# Side-chain replacements in a minibinder against HypA

The target is the hydrogenase maturation factor HypA from Streptosporangiales.

Target sequence: MHELGIAGAVLRAVERRAAGRRVRRARVRAGALLHISGPALNQAFVSVSDGTVADGAHLDVVIEPARLGCRSCGRTTTSDRMLAICPGCGGTHIDLQSGDGLVLESVQFVEAERKVENEPST

Starting binder sequence: GPPERNPDYIPHGGEFHNLLREAFPDLAVELFLARDALRRGEREVRLSPEQRERLRRMLVEEPNLPFREAERRFFDQ

Predicted structure:
């Protein structure tokens, strides 16, 4: 199952970005052509992040659809798979414009704990 | 002391598109060949094991190489 390997790659990218800071949330944009299950990637990320700076962090997975530009008619088709034929004109030369990337879009860190002498502890 | 302002660091384009090439080079190869076939309007090129490994290394070693330049470079060699 490639979601576990994808989760490992995301974790490594998160760790590089964090530089030792604790991570509260990360967002990854995954192309639809990668055929990643968002829930499965989330579960895999929980597993691989255990004991790291991203332990307990929430991973937002945004699936980016494929956009397919027809070179014959200029139409753009949105799809969850590659289409070899333009559904509008039957053209066979298709430019993929999105949907094949894996991007760590953002990382949100746990704010440093402020030390205030009168702050109650819980 | 005052809290730090920590806006999310938002990575920019090309470096994070390389996340796939670095982390999952075999999938990057598969998507490259499919994308090439789609652009040409032809079937995917079949590669020998040696050709596939050459492509794999090119994508990993040049993670910022745009698709069209990678396509040209690989097939013109």
């Amino acid at each position: 199952m490639h979601e576990l390997g994808i989760a490992g790659a995301v974790l490594r990218a998160v760790e590089r970005r964090a530089a030792g800071r604790r991570v509260r949330r990360a967002r990854v944009r995954a192309g639809a052509l990668l055929h990643i299950s968002g829930p499965a990637l989330n579960q895999a990320f929980v597993s691989v992040s255990d004991g790291t700076v991203a332990d307990g962090a929430h991973l937002d997975v945004v699936i980016e659809p494929a956009r397919l530009g027809c070179r014959s008619c200029g139409r753009t088709t949105t799809s969850d798979r590659m289409l070899a034929i333009c559904p509008g004109c039957g053209g066979t030369h298709i430019d993929l414009q999105s949907g094949d990337g894996l991007v760590l879009e953002s990382v949100q860190f746990v704010e440093a704990e402020r030390k205030v002498e009168n702050e109650p502890s819980t | 002391g005052p809290p730090e302002r920590n806006p999310d660091y938002i990575p920019h384009g090309g470096e994070f598109h390389n996340l796939l090439r670095e982390a999952f080079p075999d999938l990057a190869v598969e998507l490259f060949l499919a994308r090439d076939a789609l652009r040409r309007g032809e079937r995917e090129v079949r590669l020998s094991p040696e050709q596939r490994e050459r492509l794999r290394r090119m994508l990993v070693e040049e993670p910022n190489l745009p698709f069209r330049e990678a396509e040209r470079r690989f097939f013109d060699q």

All structures and binding effects here are model predictions, and experiments might show something different.

## Round 1: Leu19Tyr/Leu31Phe

Leu19, in the binder's first helix, rests against target Ala9, Ala13 and Leu102, while Leu31, in the second helix, only grazes HypA. With both made aromatic, computed binding goes down sharply, and the starting design remains the running best. The variant has no reliable placement on the target. Tyrosine may be too large for the leucine's nonpolar niche, though Leu31Phe could also contribute.

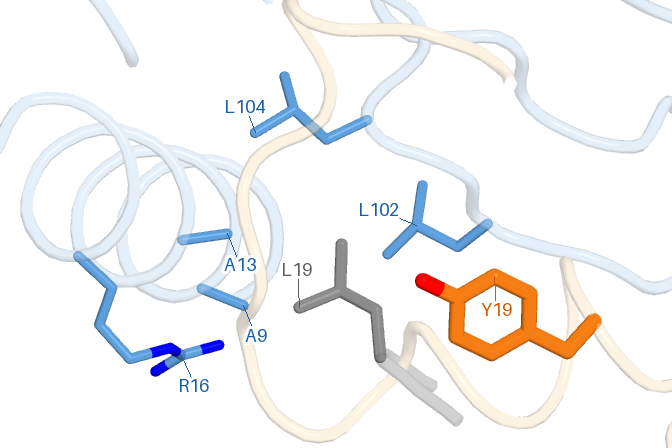
Leu19Tyr laid onto the earlier pose near target Ala9, Ala13 and Leu102, with the old side chain gray, the new one orange and target residues blue. The close-ups each come from a single predicted structure, whose polar contacts are dashed; only those that persist from model to model count as bonds in the text.

## Round 2: Leu20Phe/Leu38Gln

Binder Leu20 touches target Leu34. Binder Leu38 sits against target Met82, Ala84 and Ile94, and shares a backbone hydrogen bond with that isoleucine. Replacing them with phenylalanine and glutamine makes the modelled interface deteriorate severely. No dependable pose emerges, but a poorer fit at either hydrophobic patch is plausible.

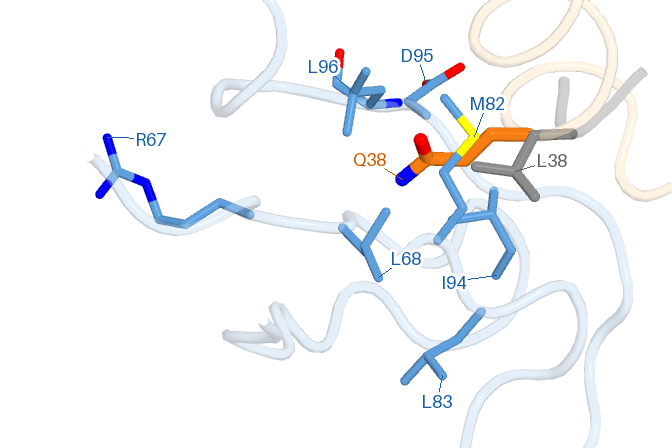
Leu38Gln overlaid on the earlier pose beside target Met82, Ile94 and Leu96.

## Round 3: Arg35Asn/Leu38Gly

Arg35, on the binder's second helix, forms a salt bridge with target Asp100, lies along target Leu96 and hydrogen-bonds to its backbone. It becomes asparagine, while glycine removes the Leu38 side chain from the Met82 patch. Computed binding goes down steeply, leaving the pose uncertain. Asparagine lacks arginine's reach and charge, and glycine tends to weaken helices, so either could be responsible.

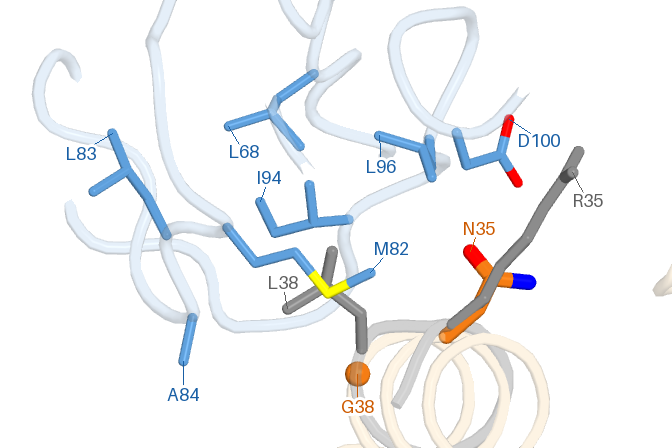
Arg35Asn/Leu38Gly on the earlier pose, with target Met82, Ile94, Leu96 and Asp100.

## Round 4: Asp8Asn/Leu20Asn/Arg39Thr

Binder Asp8 skims the target strand from Ser106 to Gln108, Leu20 meets target Leu34, and the Arg39 backbone hydrogen-bonds to target Arg71 and Ile94. When all three become small, neutral polar residues, the modelled interface deteriorates greatly. The new contacts cannot be trusted, although putting an amide against target Leu34 is one likely cost.

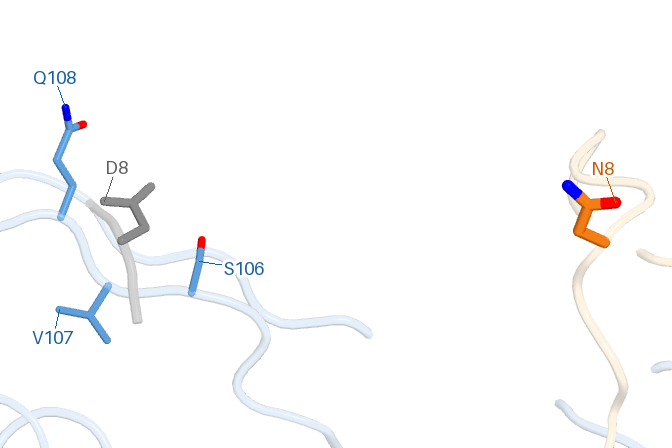
Asp8Asn superimposed on the earlier pose by target Ser106, Val107 and Gln108.

## Round 5: Pro11Phe/Arg35Ala

Phenylalanine replaces Pro11, a binder strand residue in faint contact with target Leu104 to Ser106, and alanine replaces Arg35, the partner of target Asp100. Computed binding goes far down, and the binder finds no clear position. Alanine cannot supply the salt bridge, which may explain the loss.

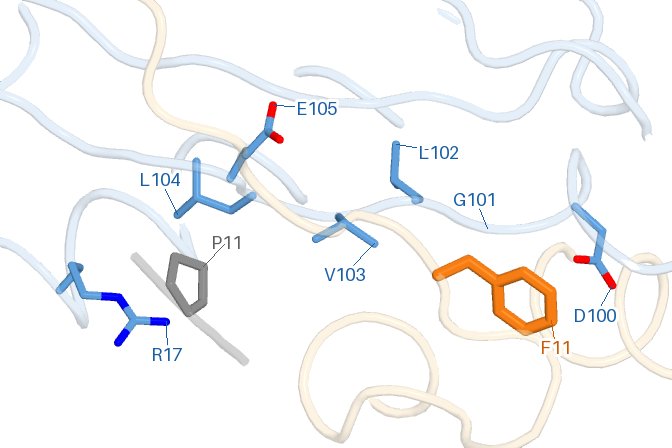
Pro11Phe set on the earlier pose near target Val103, Leu104 and Glu105.

## Round 6: Phe16Glu/Arg35Trp

Phe16, in a binder loop, leans on target Val103. It becomes glutamate, and Arg35, beside target Leu96 and Asp100, becomes tryptophan. The modelled interface deteriorates badly, with no credible pose. Tryptophan offers bulk without the positive charge that suits Asp100, and glutamate is presumably a poor neighbour for valine.

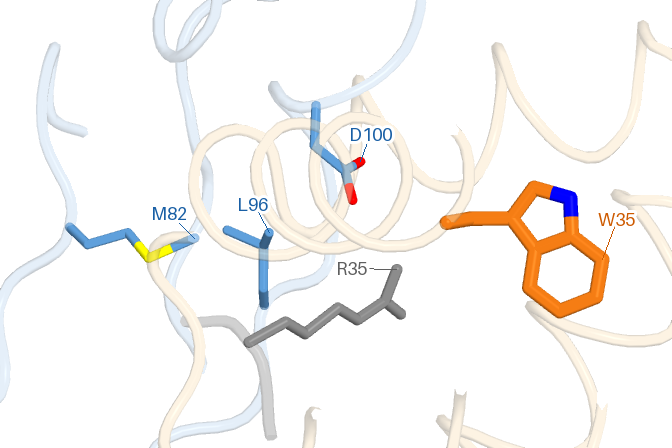
Arg35Trp laid onto the earlier pose, with target Met82, Leu96 and Asp100.

## Round 7: Pro3Ala/Ile10Met/Leu19Asn

Of these binder residues, Pro3 has no lasting target contact, Ile10 brushes target Glu105, and Leu19 fills the niche at target Ala9, Ala13 and Leu102. Their replacement sends computed binding down by a wide margin. The placement is unresolved, but asparagine in that nonpolar niche is the natural suspect.

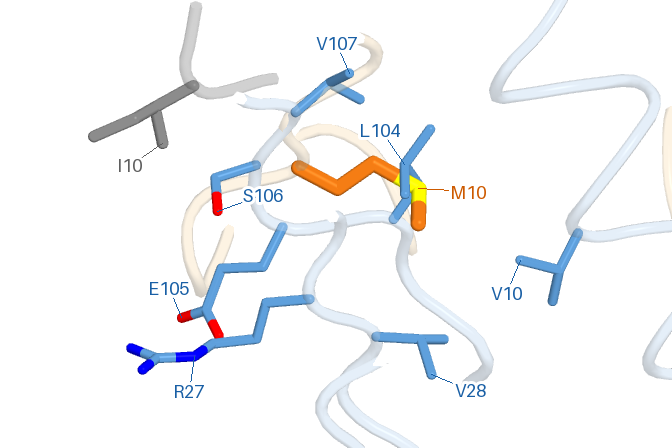
Ile10Met overlaid on the earlier pose near target Glu105, Ser106 and Val107.

## Round 8: Leu20Arg/Ala34Leu

Binder Leu20, against target Leu34, becomes arginine, and binder Ala34, against target Met82, grows to leucine. The modelled interface deteriorates sharply and yields no trustworthy pose. A charge on a hydrophobic patch could account for this, as could crowding where only a methyl group sat.

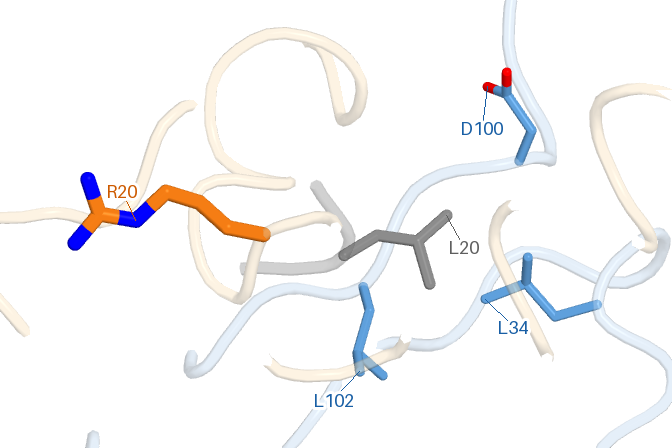
Leu20Arg with target Leu34, Asp100 and Leu102.

## Round 9: Tyr9Trp/His17Phe

Tryptophan replaces binder Tyr9, which lies against target Arg17, and phenylalanine replaces binder His17, which just reaches target Leu102 and Val103. Computed binding goes down heavily. The pose is indeterminate, and the modest original contacts do not explain so large a loss.

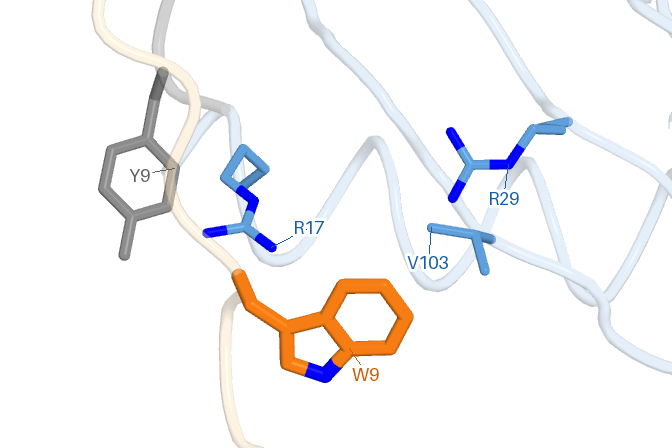
Tyr9Trp on the earlier pose beside target Arg17, Arg29 and Val103.

## Round 10: Glu22Leu/Arg35His

Binder Glu22, in marginal contact with target Arg16, becomes leucine, while Arg35, paired with target Asp100, becomes histidine. A large deterioration of the modelled interface follows, without a settled pose. Each replacement removes a charge complementary to the nearby target surface, histidine being mostly neutral, and that may be the cause.

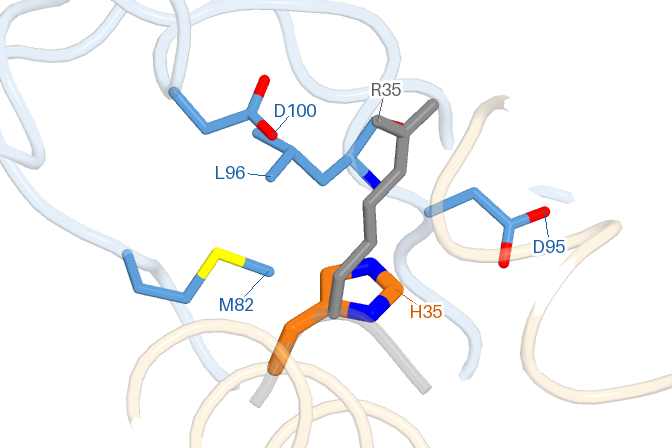
Arg35His with target Asp95, Leu96 and Asp100.

## Round 11: Pro11Ala/Arg35Val

Alanine takes the place of Pro11, at the fringe of target Glu105, and valine that of Arg35, next to target Leu96 and Asp100. Computed binding again goes far down, with no convincing placement. Five different replacements of Arg35 now share this result, suggesting that its length and charge matter, although none is tested alone.

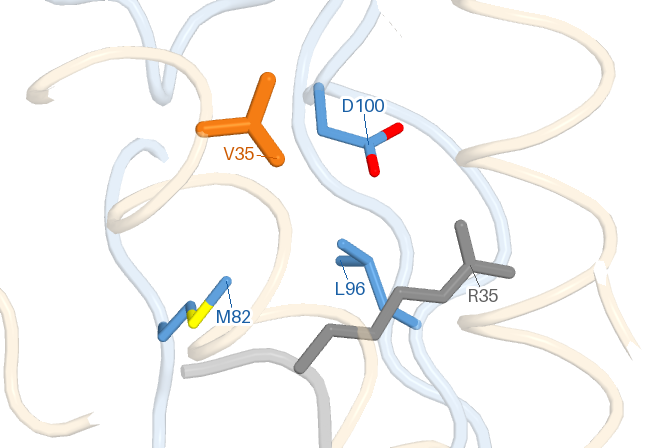
Arg35Val superimposed on the earlier pose near target Met82, Leu96 and Asp100.

## Round 12: Leu19Phe/Leu20Ala/Phe24Tyr

This round enlarges Leu19 beside target Ala13 and Leu102, trims Leu20 at target Leu34, and adds a hydroxyl to Phe24, which covers target Gly5 and Ile6. The modelled interface deteriorates severely, so the starting design is still the running best. No firm pose is available. Since the new residues are all largely hydrophobic, shape probably matters here as well as polarity.

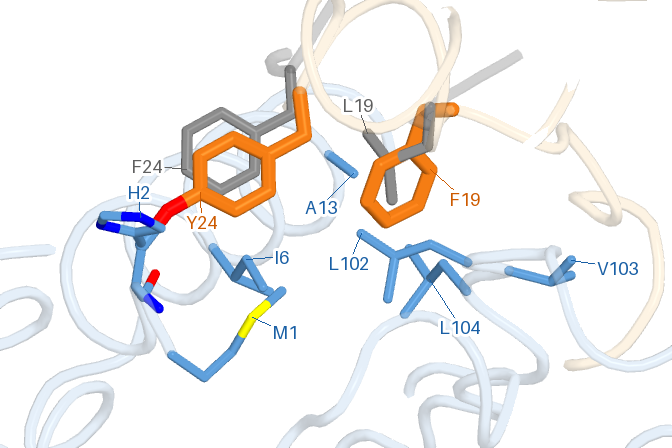
Leu19Phe and Phe24Tyr with target Ile6, Ala13 and Leu102.

## Round 13: His12Val/Phe16Pro/Asp36Val

Binder His12, in a loop, and Asp36, in the second helix, make no persistent target contact, whereas Phe16 touches target Val103. With valines at 12 and 36 and proline at 16, computed binding goes up, and this becomes the running best.

Val12 now nestles against target Arg17 and Leu104, while Pro16 and Val36 have no stable partners on HypA. Elsewhere, binder Asn18 hydrogen-bonds to the backbone of target Leu102, and binder Arg39 gains contact with target Arg71 and a salt bridge to target Asp95. Valine's added packing and a loop stiffened by proline may seat the binder better, but the contributions cannot be separated.

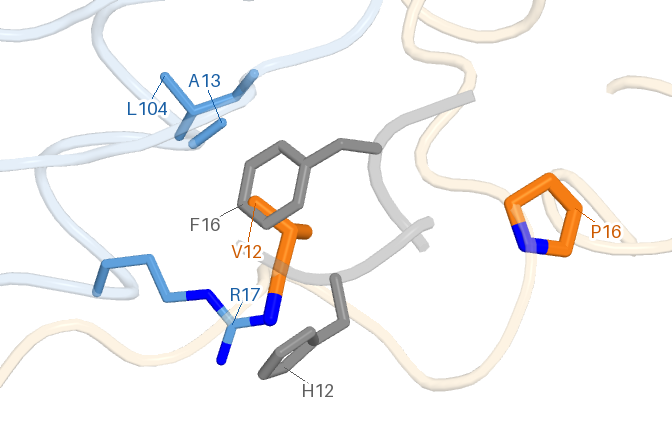
His12Val and Phe16Pro near target Ala13, Arg17 and Leu104, with the old binder laid onto the new pose.

## Round 14: Ile10Phe/Leu19Ala/Arg39Gln

In the running best, Ile10 touches target Arg17, Leu19 meets target Val10, Ala13 and Leu102, and Arg39 engages target Arg71, Ile94 and Asp95. Replacing all three drives computed binding down sharply.

The pose shifts, and Phe10 holds no steady contact. Ala19 retains only its packing with target Leu102, and Gln39 only the backbone hydrogen bond to target Ile94. Binder Leu31 and Leu38 also lose touch with target Asp100 and Met82, respectively. An underfilled niche and the missing Asp95 salt bridge are likely costs.

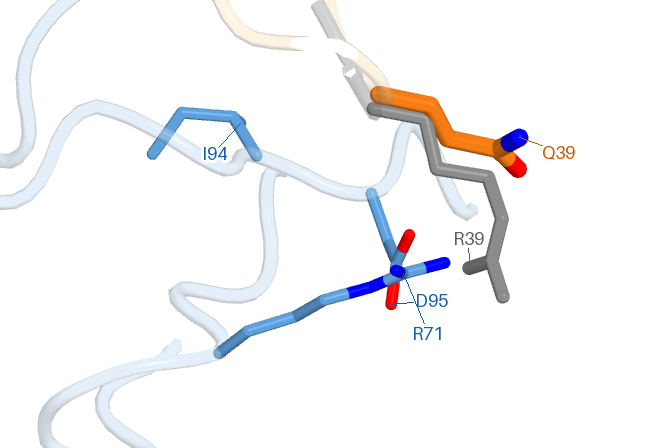
Arg39Gln with target Arg71, Ile94 and Asp95.

## Round 15: His17Arg/Leu27Gln

Binder His17, which grazes target Leu102 to Leu104, becomes arginine, and binder Leu27, which rests on target Leu34, becomes glutamine. The modelled interface improves, and both replacements are carried forward.

The new arginine sits near the like charge of target Arg16, and Gln27 only brushes target His2 and Leu34. Binder Leu19 gains contact with target Ala9, while binder Leu31 loses target Asp100. Closer seating of Leu19 may help, but the replaced residues' own contacts do not explain the gain.

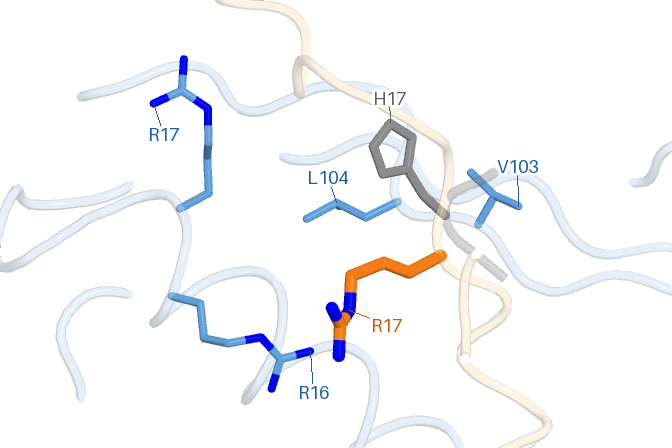
Binder His17Arg with target Arg16, Arg17, Val103 and Leu104.

## Round 16: Asp8Gly/Leu19Arg

Glycine replaces Asp8, now against target Gln108 and near the like charge of target Glu111. Arginine replaces Leu19, surrounded by target Ala9, Val10, Ala13 and Leu102. Computed binding goes down steeply, and the variant cannot be placed with confidence. Burying a long, charged side chain in that niche probably outweighs any relief of repulsion at position 8.

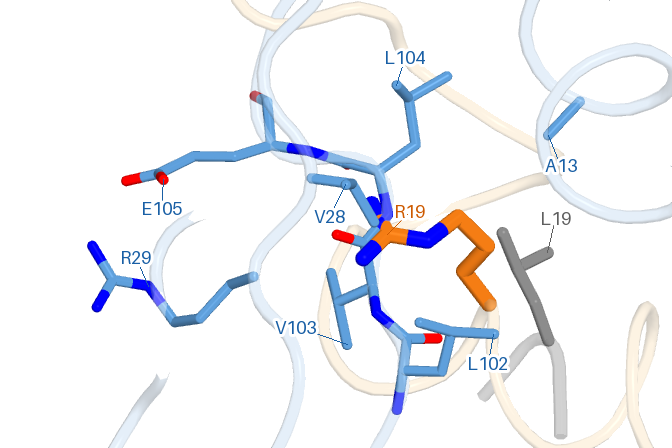
Leu19Arg overlaid on the earlier pose near target Ala13, Leu102 and Leu104.

## Round 17: Gln27Leu/Leu38Thr

Binder Gln27, at the edge of target His2 and Leu34, reverts to leucine, and Leu38, on target Met82, Ala84 and Ile94, becomes threonine. Computed binding is essentially unchanged, so the running best keeps Gln27 and Leu38.

Leu27 regains target Leu34. Thr38 gives up packing with Ala84 and Ile94, but keeps Met82 and the backbone pairing, and adds a hydrogen bond to the Ile94 backbone. As the pose shifts, binder Gly1 reaches target Gln108, binder Glu4 engages target Arg17 and Val107, and binder Tyr9 leaves target Ser106 and Gln108. Gains and losses appear to cancel.

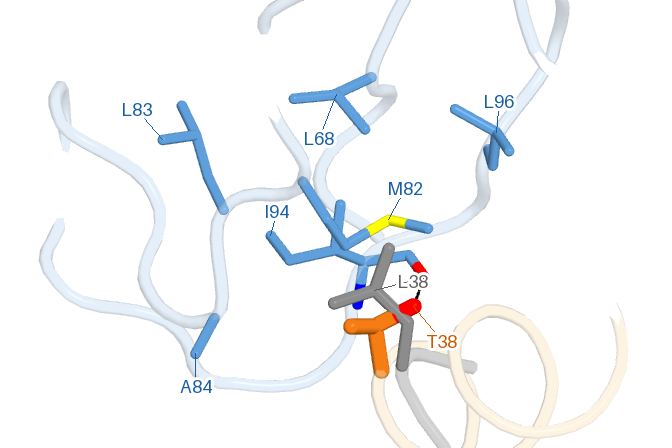
Leu38Thr with target Met82, Ala84 and Ile94.

## Round 18: Glu15Pro/Asn64Ser

Glu15 and Asn64 lie in binder loops, and neither is in regular contact with HypA. With proline and serine in their places, the modelled interface improves, giving a new running best. The new residues form no steady contacts either, so contacts offer no explanation. Proline might restrain its loop in a useful shape, but Asn64Ser could also be responsible.

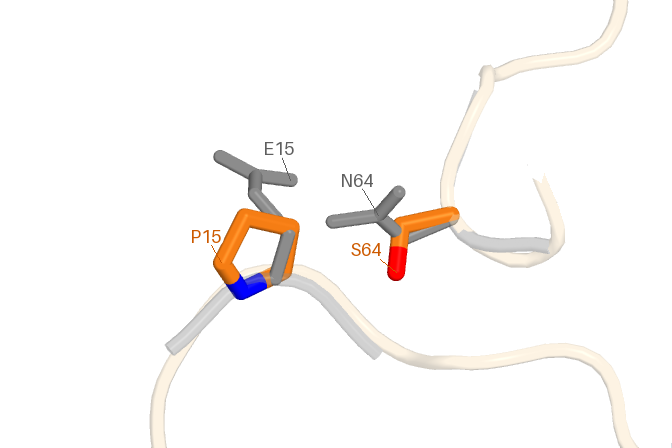
Glu15Pro/Asn64Ser, with no target residue close enough to be drawn.

## Round 19: Glu22Ser/Leu38Tyr

Binder Glu22 now touches target Ala9 and forms salt bridges with target Arg12 and Arg16, while Leu38 still occupies the target's Met82 patch. Changing them to serine and tyrosine brings computed binding far down, and neither replacement is kept. The pose is unreliable. Serine cannot preserve the salt bridges, and tyrosine may overfill the leucine's site.

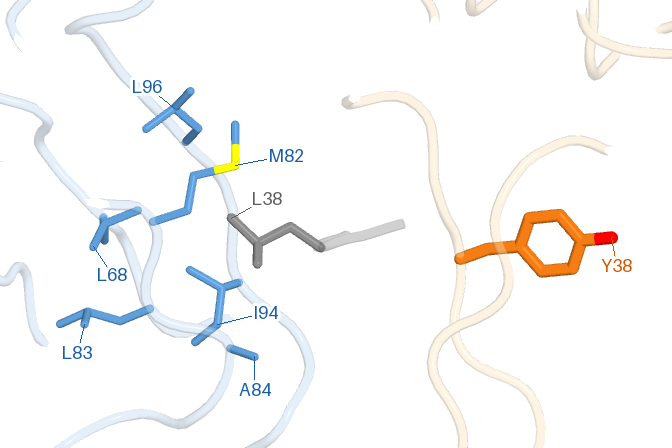
Leu38Tyr laid onto the earlier pose beside target Met82, Ala84 and Ile94.

## His12Val/Glu15Pro/Phe16Pro/His17Arg/Leu27Gln/Asp36Val/Asn64Ser

The best design overall combines the replacements of rounds 13, 15 and 18. Relative to the start, its computed binding goes up greatly, and its interface is predicted with confidence.

Final sequence: GPPERNPDYIPVGGPPRNLLREAFPDQAVELFLARVALRRGEREVRLSPEQRERLRRMLVEEPSLPFREAERRFFDQ

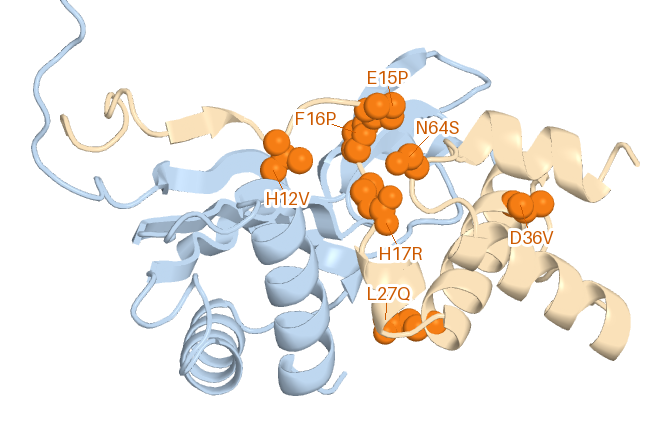
The whole final complex, with the target pale blue, the binder pale orange and side chains that differ from the start as orange spheres.

## What HypA wants from a binder

The predictions favor closely fitted hydrophobic side chains around the binder's first helix: Leu19 among target Ala9, Val10, Ala13 and Leu102, Leu20 against target Met1 and Leu34, and Phe24 over the target's N-terminal residues. Beside them, an acidic residue at 22 complements target Arg12 and Arg16.

On the second helix, they favor long, positive side chains, with Arg35 reaching target Asp100 and Arg39 reaching target Asp95. A small Ala34 and a medium-sized Leu38 cover target Met82, and threonine at 38 is tolerated alongside Gln27Leu. The backbone of binder residues 38 to 40 hydrogen-bonds to target Arg71, His93 and Ile94.

Nearer the binder's N-terminus, Ile10 and Val12 pair their backbones with target Val107 and Glu105, a role that suits beta-branched residues, and Tyr9 lies across target Arg27, Ser106 and Gln108. The favored loop has prolines at 15 and 16, the latter touching target Val103 in the final model, followed by Asn18 hydrogen-bonded to the backbone of target Leu102.

Every round changes several residues, so these preferences are inferences. Within that limit, the predictions favor avoiding aromatic, polar, charged or much smaller residues at 19 and 20, glycine, glutamine or tyrosine at 38, and loss of the charges at 22, 35 and 39.